# Fitting a helical minibinder to an MmcQ/YjbR protein

A tryptophan on a loop was the landmark of this binding site, with side chains from two binder helices gathered around it. It belonged to the target, an MmcQ/YjbR family DNA-binding protein from Maricaulaceae. All structures and binding outcomes here were computed predictions, and none was measured in the lab.

Target: MSVLNGWPELRAFALALDLPKVEDSVSWGNPGLKAHGKLWTWWAPQEYADAPVFKVAAEEREFLLEAAPDAFFITDHHRPYGLILMRPEAFDPDWARSNLFRVWRQQAPRRFLKDWDEQNADRLKEFGYDNTP

Starting binder, 93 residues: MSPREEFQERIMRRLEAGDPDLTKEEVDREFARFRAEQEAEFEERAAAAAEEGGEESEEALRRAKLDLGEMLIFVMLFVEYIEEELDELAEAQ

Computed backbone of the complex, before any changes:
């Protein structure tokens, strides 16, 4: 657990994963990154949350909010969109790394993933995807 | 109905009707038009605020900019959903 001091640190963290098809996304003071042309992660501004936003499955979100409320939260504003926020002062880099990789994979075209997996078996093990059939 | 809701409803009606002209390229064009309209409205508000001046006008403008940015984030998420649905329909063909 660590402290995330704003968008620049979230951006640096996400880029350090060294994944292809990642690019900056700019929206009127709402900075973020896209993966495979889709929103990947971004910083919700102070007026709404002042926290990193991640995509997540509905089942996982409800589990995290119950099991780890000291690290995760949601606003009514974000709830309809399959999103979760993490408290910057309780940033969990292991969860964030794993979740960002999962979302990056989910947003990728299937042919891209097939080719990438064949060439990056060591990266798959690094992210915990070893022995996947 | 808010401009976001009107945009979303218009696109949803075309998707549900199976409109053959609703392609990913058309959705991108519709979004670009929507964004341009909202940005133009904001610029009109900014011009009026600059003529009025003062701390209250500047604060209202800062909030409106953040509201626009946040709204556009959620409209982009909607566009992603629509384009995923269009991809799935194309794969079923």
């Amino acid at each position: 657990m660590s402290v995330l001091n704003g968008w620049p640190e979230l951006r640096a963290f996400a880029l350090a994963l060294d994944l292809p098809k990642v690019e900056d996304s700019v929206s009127w003071g709402n900075p973020g990154l896209k993966a495979h042309g889709k929103l990947w992660t971004w910083w919700a501004p102070q007026e709404y949350a002042d926290a990193p936003v991640f995509k997540v499955a509905a089942e996982e979100r409800e589990f995290l909010l119950e099991a780890a409320p000291d690290a995760f939260f949601i606003t009514d504003h974000h709830r309809p969109y399959g999103l979760i926020l993490m408290r910057p002062e309780a940033f969990d880099p292991d969860w964030a790394r794993s979740n960002l990789f999962r979302v990056w994979r989910q947003q990728a075209p299937r042919r891209f993933l097939k080719d990438w997996d064949e060439q990056n078996a060591d990266r798959l093990k690094e992210f915990g995807y070893d022995n996947t059939p | 109905m808010s401009p976001r809701e009107e945009f979303q409803e218009r696109i949803m009606r075309r998707l549900e009707a199976g409109d053959p002209d609703l392609t990913k390229e058309e959705v991108d064009r519709e979004f670009a038009r929507f964004r341009a309209e909202q940005e133009a409205e904001f610029e009109e508000r900014a011009a009026a605020a600059a003529e009025e001046g003062g701390e209250e006008s500047e604060e209202a403008l800062r909030r409106a900019k953040l509201d626009l940015g946040e709204m556009l984030i959620f409209v982009m998420l909607f566009v992603e959903y629509i384009e995923e649905e269009l991809d799935e329909l194309a794969e079923a063909q």

That tryptophan, W28, lay against the binder's E39 and F42 on helix 2 and K65 and L68 on helix 3. Further along helix 3, I73 and L77 met the target's W42, while E80 and E84 paired with lysines on its strands. Each trial made substitutions in the incumbent, the best design so far.

## Trial 1

L66→M/E80→A was expected to hurt greatly. On helix 3, L66 had only grazed the target, whereas E80 had leaned on target K38, hydrogen-bonded to the L39 backbone and formed a salt bridge with K55. The variant could not be placed reliably, but losing the carboxylate seemed the likelier cause.

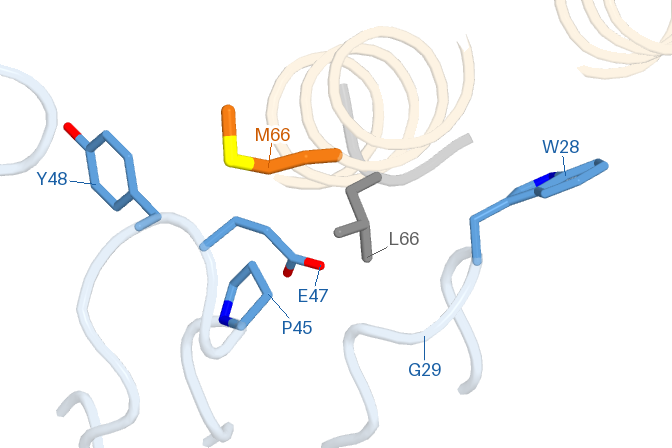
L66→M near target W28, P45 and E47, with the old side chain gray, the new one orange and target residues blue. In every panel, a dashed line is a polar contact in that particular model; the discussion ignores those that don't recur across predictions.

## Trial 2

For R63→S/I73→L/E80→I, the predicted effect was strongly negative. R63 had brushed target E47, and I73 had rested against N30 and W42. Isoleucine at 80 could not pair with a lysine, but without a dependable structure the damage could not be apportioned.

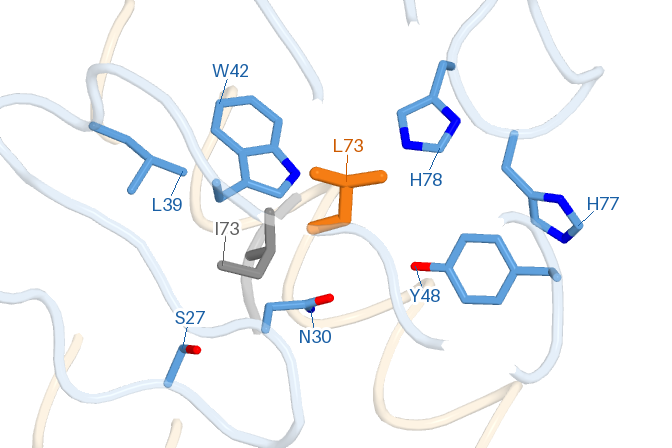
I73→L among target N30, L39 and W42.

## Trial 3

R4→V/I73→T/E80→V was also expected to hurt badly, and no convincing binding arrangement emerged. Valine could reproduce neither R4's hydrogen bond from helix 1 to target Y81 nor E80's salt bridge. Threonine offered less nonpolar surface for target W42. Any of these could have mattered.

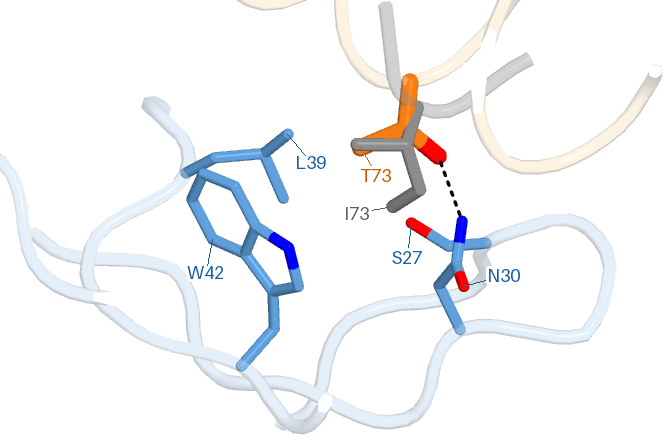
I73→T beside target S27, N30, L39 and W42.

## Trial 4

F42→M/F74→L had an essentially neutral predicted effect, so the starting design stayed. Methionine took over the contact with target W28. Leucine kept target H77 and Y81 but lost H78, while binder L77 reached target L83. Neither aromatic ring appeared essential.

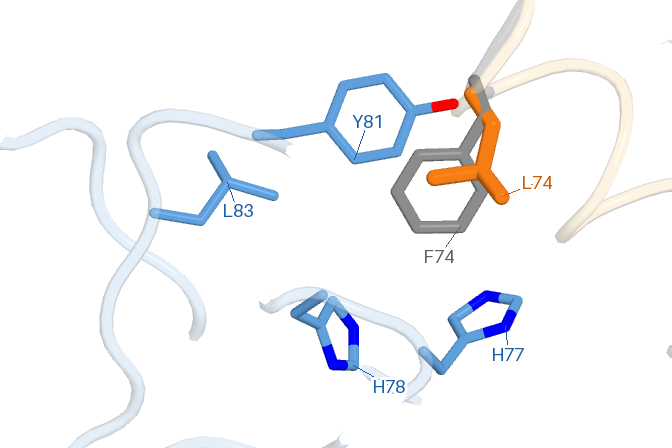
F74→L facing target H77, H78, Y81 and L83.

## Trial 5

E39→R/S57→A/G69→E was expected to hurt. Position 57 lay off the interface, and arginine still touched target W28 but lacked E39's hydrogen bond. Glutamate at 69 also met W28, giving up glycine's backbone hydrogen bond to target S27, and binder E70 lost its bond to target H77. A side chain at 69 may have blocked the helix's close approach.

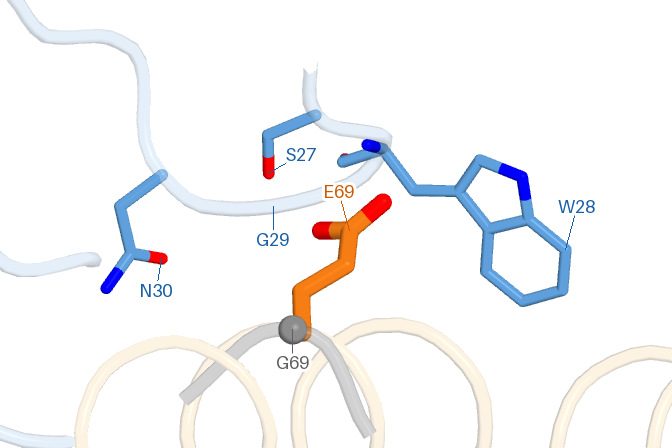
G69→E beside target S27, W28, G29 and N30.

## Trial 6

With L68→F/G69→M, the predicted effect was negative. Phenylalanine preserved the contact with target W28, but methionine only skimmed G29 and P31, and the bond to S27 vanished. Binder E70 also parted from target H77. Side chains of very different chemistry at 69 had now fared alike, suggesting a lack of room.

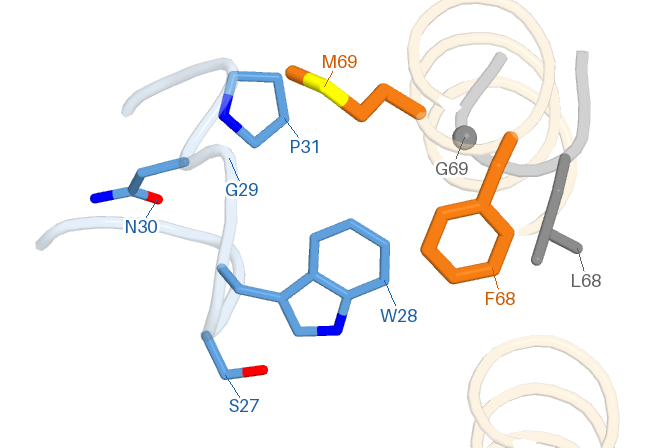
L68→F/G69→M near target S27, W28, G29 and P31.

## Trial 7

L66→I/E84→D was expected to help, and both substitutions entered the incumbent. Where leucine had made only glancing contact, isoleucine settled against target P45 and E47 and gained a backbone hydrogen bond to N30. The shorter aspartate retained the salt bridge to target K38. Elsewhere, binder F74 gained target L83, and binder I73 left N30. A closer fit at 66 was a plausible explanation, though neither substitution was tested alone.

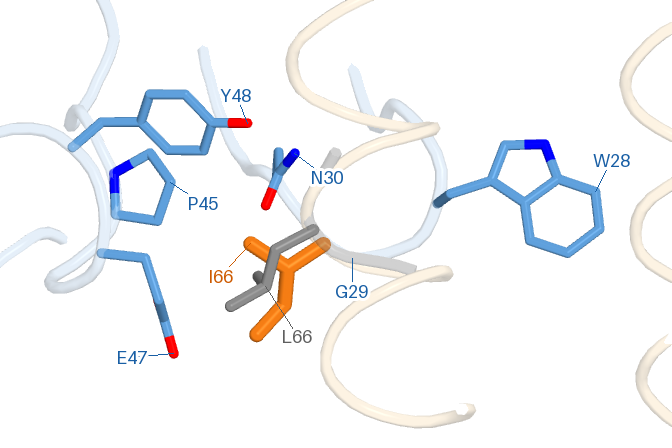
L66→I beside target N30, P45, E47 and Y48.

## Trial 8

K65→W/G69→H/E80→Q had a large negative predicted effect. Histidine traded the bond to target S27 for contact with W28, while binder positions 39, 42 and 65 all lost that tryptophan. Glutamine kept E80's contacts with target K38 and L39 but, being uncharged, lost the K55 salt bridge. Either region could have driven the decline.

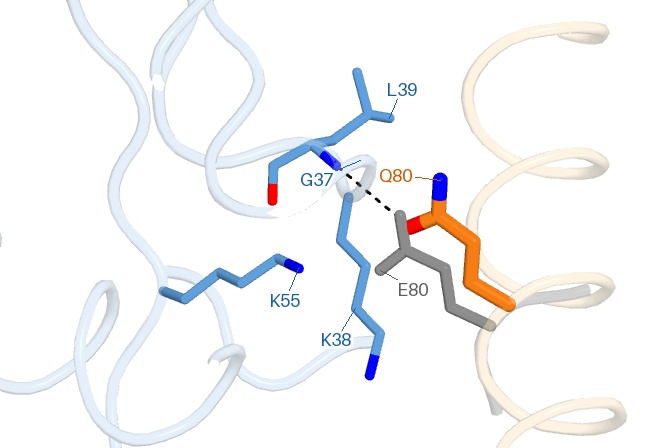
E80→Q near target K38, L39 and K55.

## Trial 9

F42→V/E80→R was expected to hurt severely, and yielded no trustworthy model of the complex. Valine shrank a side chain that had touched target W28. Arginine reversed the charge that had faced target K38 and K55, plausibly turning attraction into repulsion.

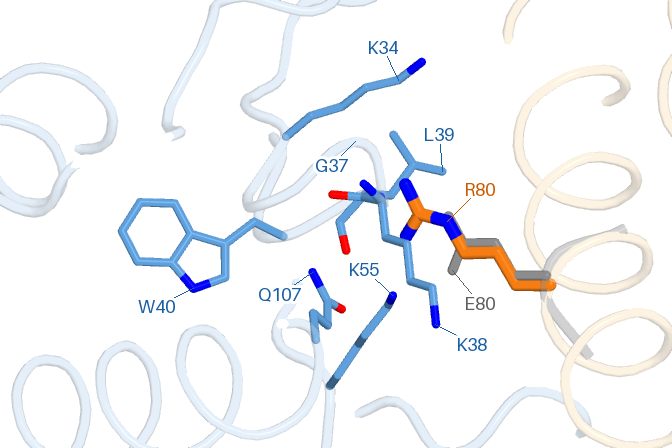
E80→R laid onto the earlier design's pose, near target K34, K38, L39 and K55.

## Trial 10

E39→I/E43→L was expected to make little difference, and was not kept. On helix 2, isoleucine still lay against target W28, while position 43 remained at its fringe. E39's hydrogen bond to the tryptophan therefore looked dispensable.

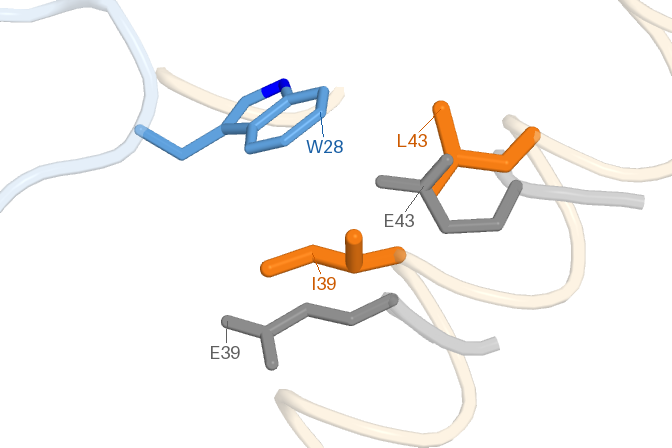
E39→I/E43→L alongside target W28.

## Trial 11

For L72→F/F74→Q/E91→D, the predicted effect was roughly neutral, leaving the incumbent in place. Phenylalanine made fuller contact with target W28, and aspartate lost a faint touch on R110. Glutamine gave up target H78 and L83 but hydrogen-bonded to H77. Binder R4 lost its bond to target Y81, and binder E70 its packing against H77. Gains and losses may have cancelled.

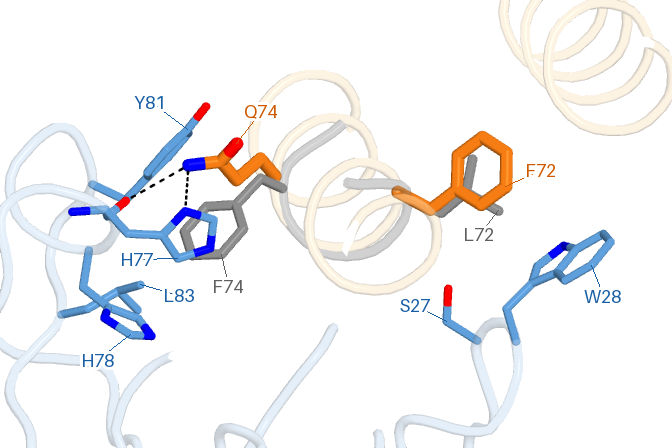
L72→F/F74→Q with target W28, H77, H78 and Y81.

## Trial 12

E39→W/L72→Q/E80→L was expected to hurt substantially. The binder sat differently on the target, with positions 39 and 72 out of steady contact. Leucine at 80 found target L39 and W42 instead of the lysines, suggesting that nonpolar contact could not hold the helix as the carboxylate had.

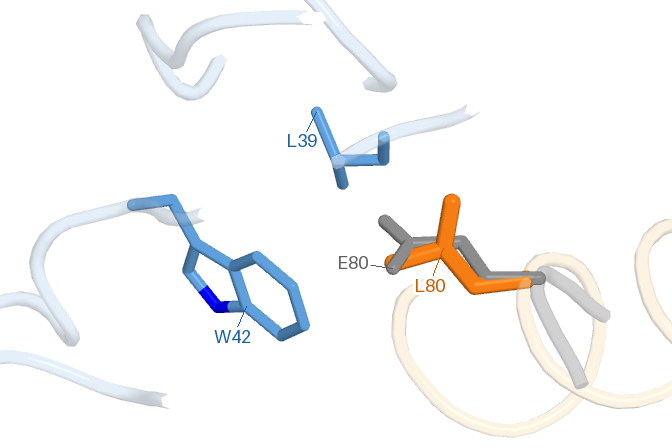
E80→L near target L39 and W42, with the old binder laid onto the new pose.

## Trial 13

G69→H/F78→Y had a negative predicted effect. Tyrosine lost only a marginal contact with target Y81. Histidine exchanged the bond to target S27 for one to the W28 backbone. Binder R35 and L72 replaced F42 and K65 against W28, and I66 lost its bond to target N30. Accommodating a side chain at 69 apparently cost more than the new contacts returned.

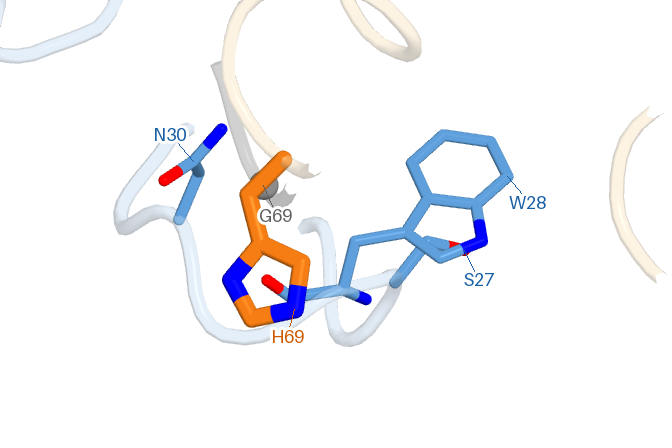
G69→H beside target S27, W28 and N30.

## Trial 14

L72→Q/F74→H was expected neither to help nor to hurt appreciably, and the incumbent stood. Position 72 stayed peripheral. Histidine behaved like the earlier glutamine at 74, hydrogen-bonding to target H77 and keeping Y81, with the same losses at binder R4 and E70. This patch seemed to accept polar and nonpolar partners alike.

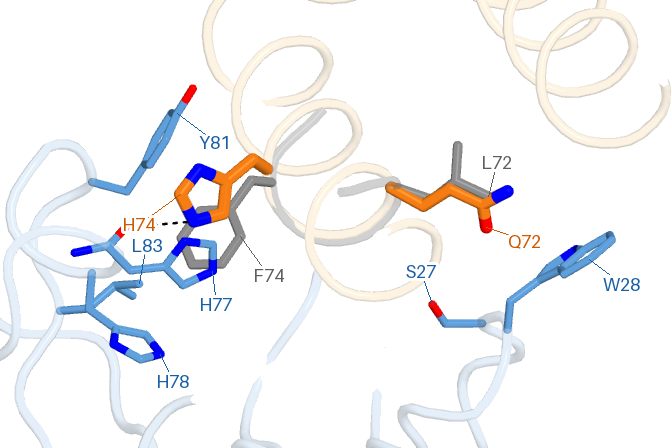
L72→Q/F74→H with target S27, W28, H77 and Y81.

## Trial 15

With F78→Y/E80→P, the predicted effect was sharply negative, and the binder's placement was uncertain. F78 had scarcely reached target Y81, so proline was the stronger suspect. It removed the charge facing target K55 and, lacking a backbone amide hydrogen, could also have disrupted helix 3.

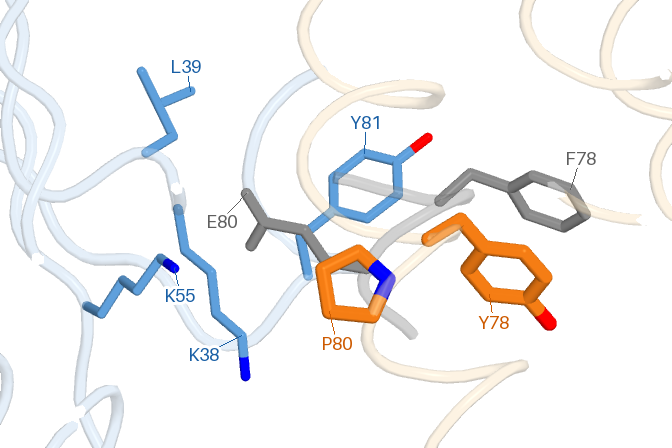
F78→Y/E80→P near target K38, L39, K55 and Y81.

## Trial 16

E39→D/L77→F was expected to hurt a great deal. Aspartate preserved the interactions with target W28. Phenylalanine kept target L39, W42 and Y81 and added K55 and L83, although binder R63 and I66 lost target E47. These contacts did not readily explain so large a drop; the ring may have been too bulky for leucine's nonpolar seat.

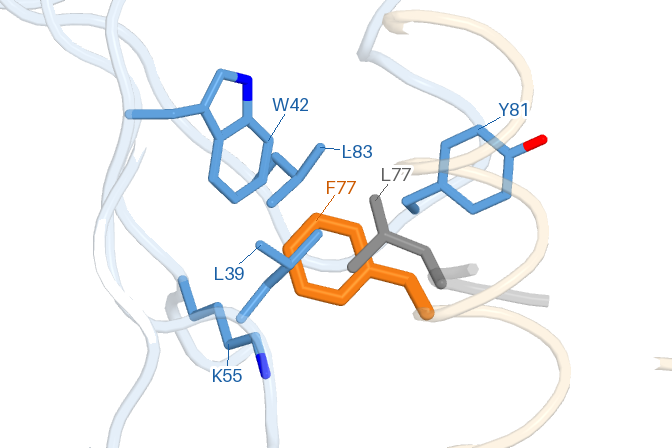
L77→F among target L39, W42, K55, Y81 and L83.

## Trial 17

S57→A/E70→Q/M76→E had a positive predicted effect, and all three substitutions were kept. Glutamate at 76 retained methionine's contact with target L39 and added a salt bridge to K34. Glutamine at 70 left target H77, hydrogen-bonded to N30 and lay against P45 as well as Y48. Position 57 remained off the interface.

Binder Q8 also gained a hydrogen bond to target Y81, while binder I66 lost its bond to N30 and F74 its contact with L83. Better charge matching may have contributed, but no substitution was isolated.

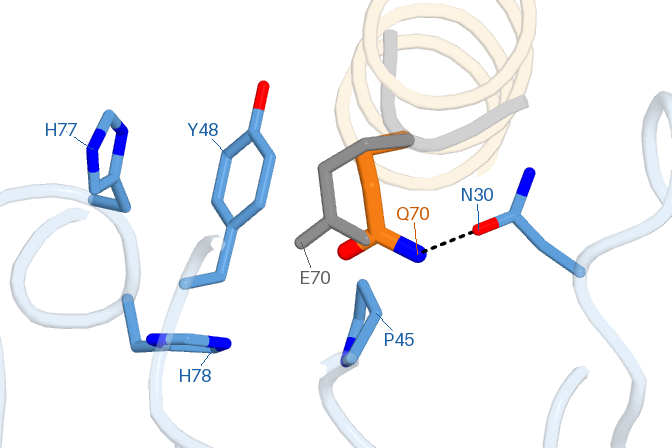
E70→Q among target N30, P45, Y48 and H77.

## What the predictions favored

The best design carried S57→A/L66→I/E70→Q/M76→E/E84→D. It was predicted to be far better than the start, with a confidently modelled interface.

Final binder: MSPREEFQERIMRRLEAGDPDLTKEEVDREFARFRAEQEAEFEERAAAAAEEGGEEAEEALRRAKIDLGQMLIFVELFVEYIEDELDELAEAQ

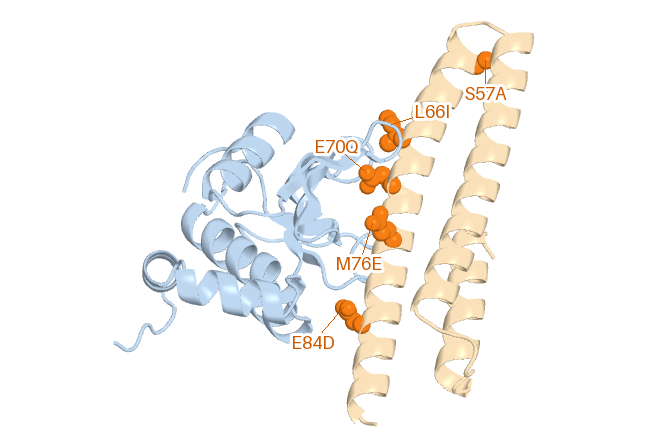
The final complex, with the target pale blue, the binder pale orange and side chains that differ from the start as orange spheres.

The predictions favored acidic side chains facing the target's lysines: binder E76 at K34, E80 at K55 and D84 at K38. Every variant lacking E80 fared far worse, though each carried other substitutions too. Along the same helix, they favored glycine at 69 beside target S27, and aliphatic I73 and L77 against target W42. Branched I66 and neutral, polar Q70 suited the target's loop from P45 to Y48.

There was more freedom around target W28, where isoleucine at 39 or methionine at 42 maintained the packing. Binder position 74 likewise tolerated leucine, glutamine or histidine against target H77 and Y81. The changes to avoid, judging from these combined substitutions, were removing the negative charge at 80, adding a large side chain at 69 and, more tentatively, putting an aromatic ring at 77.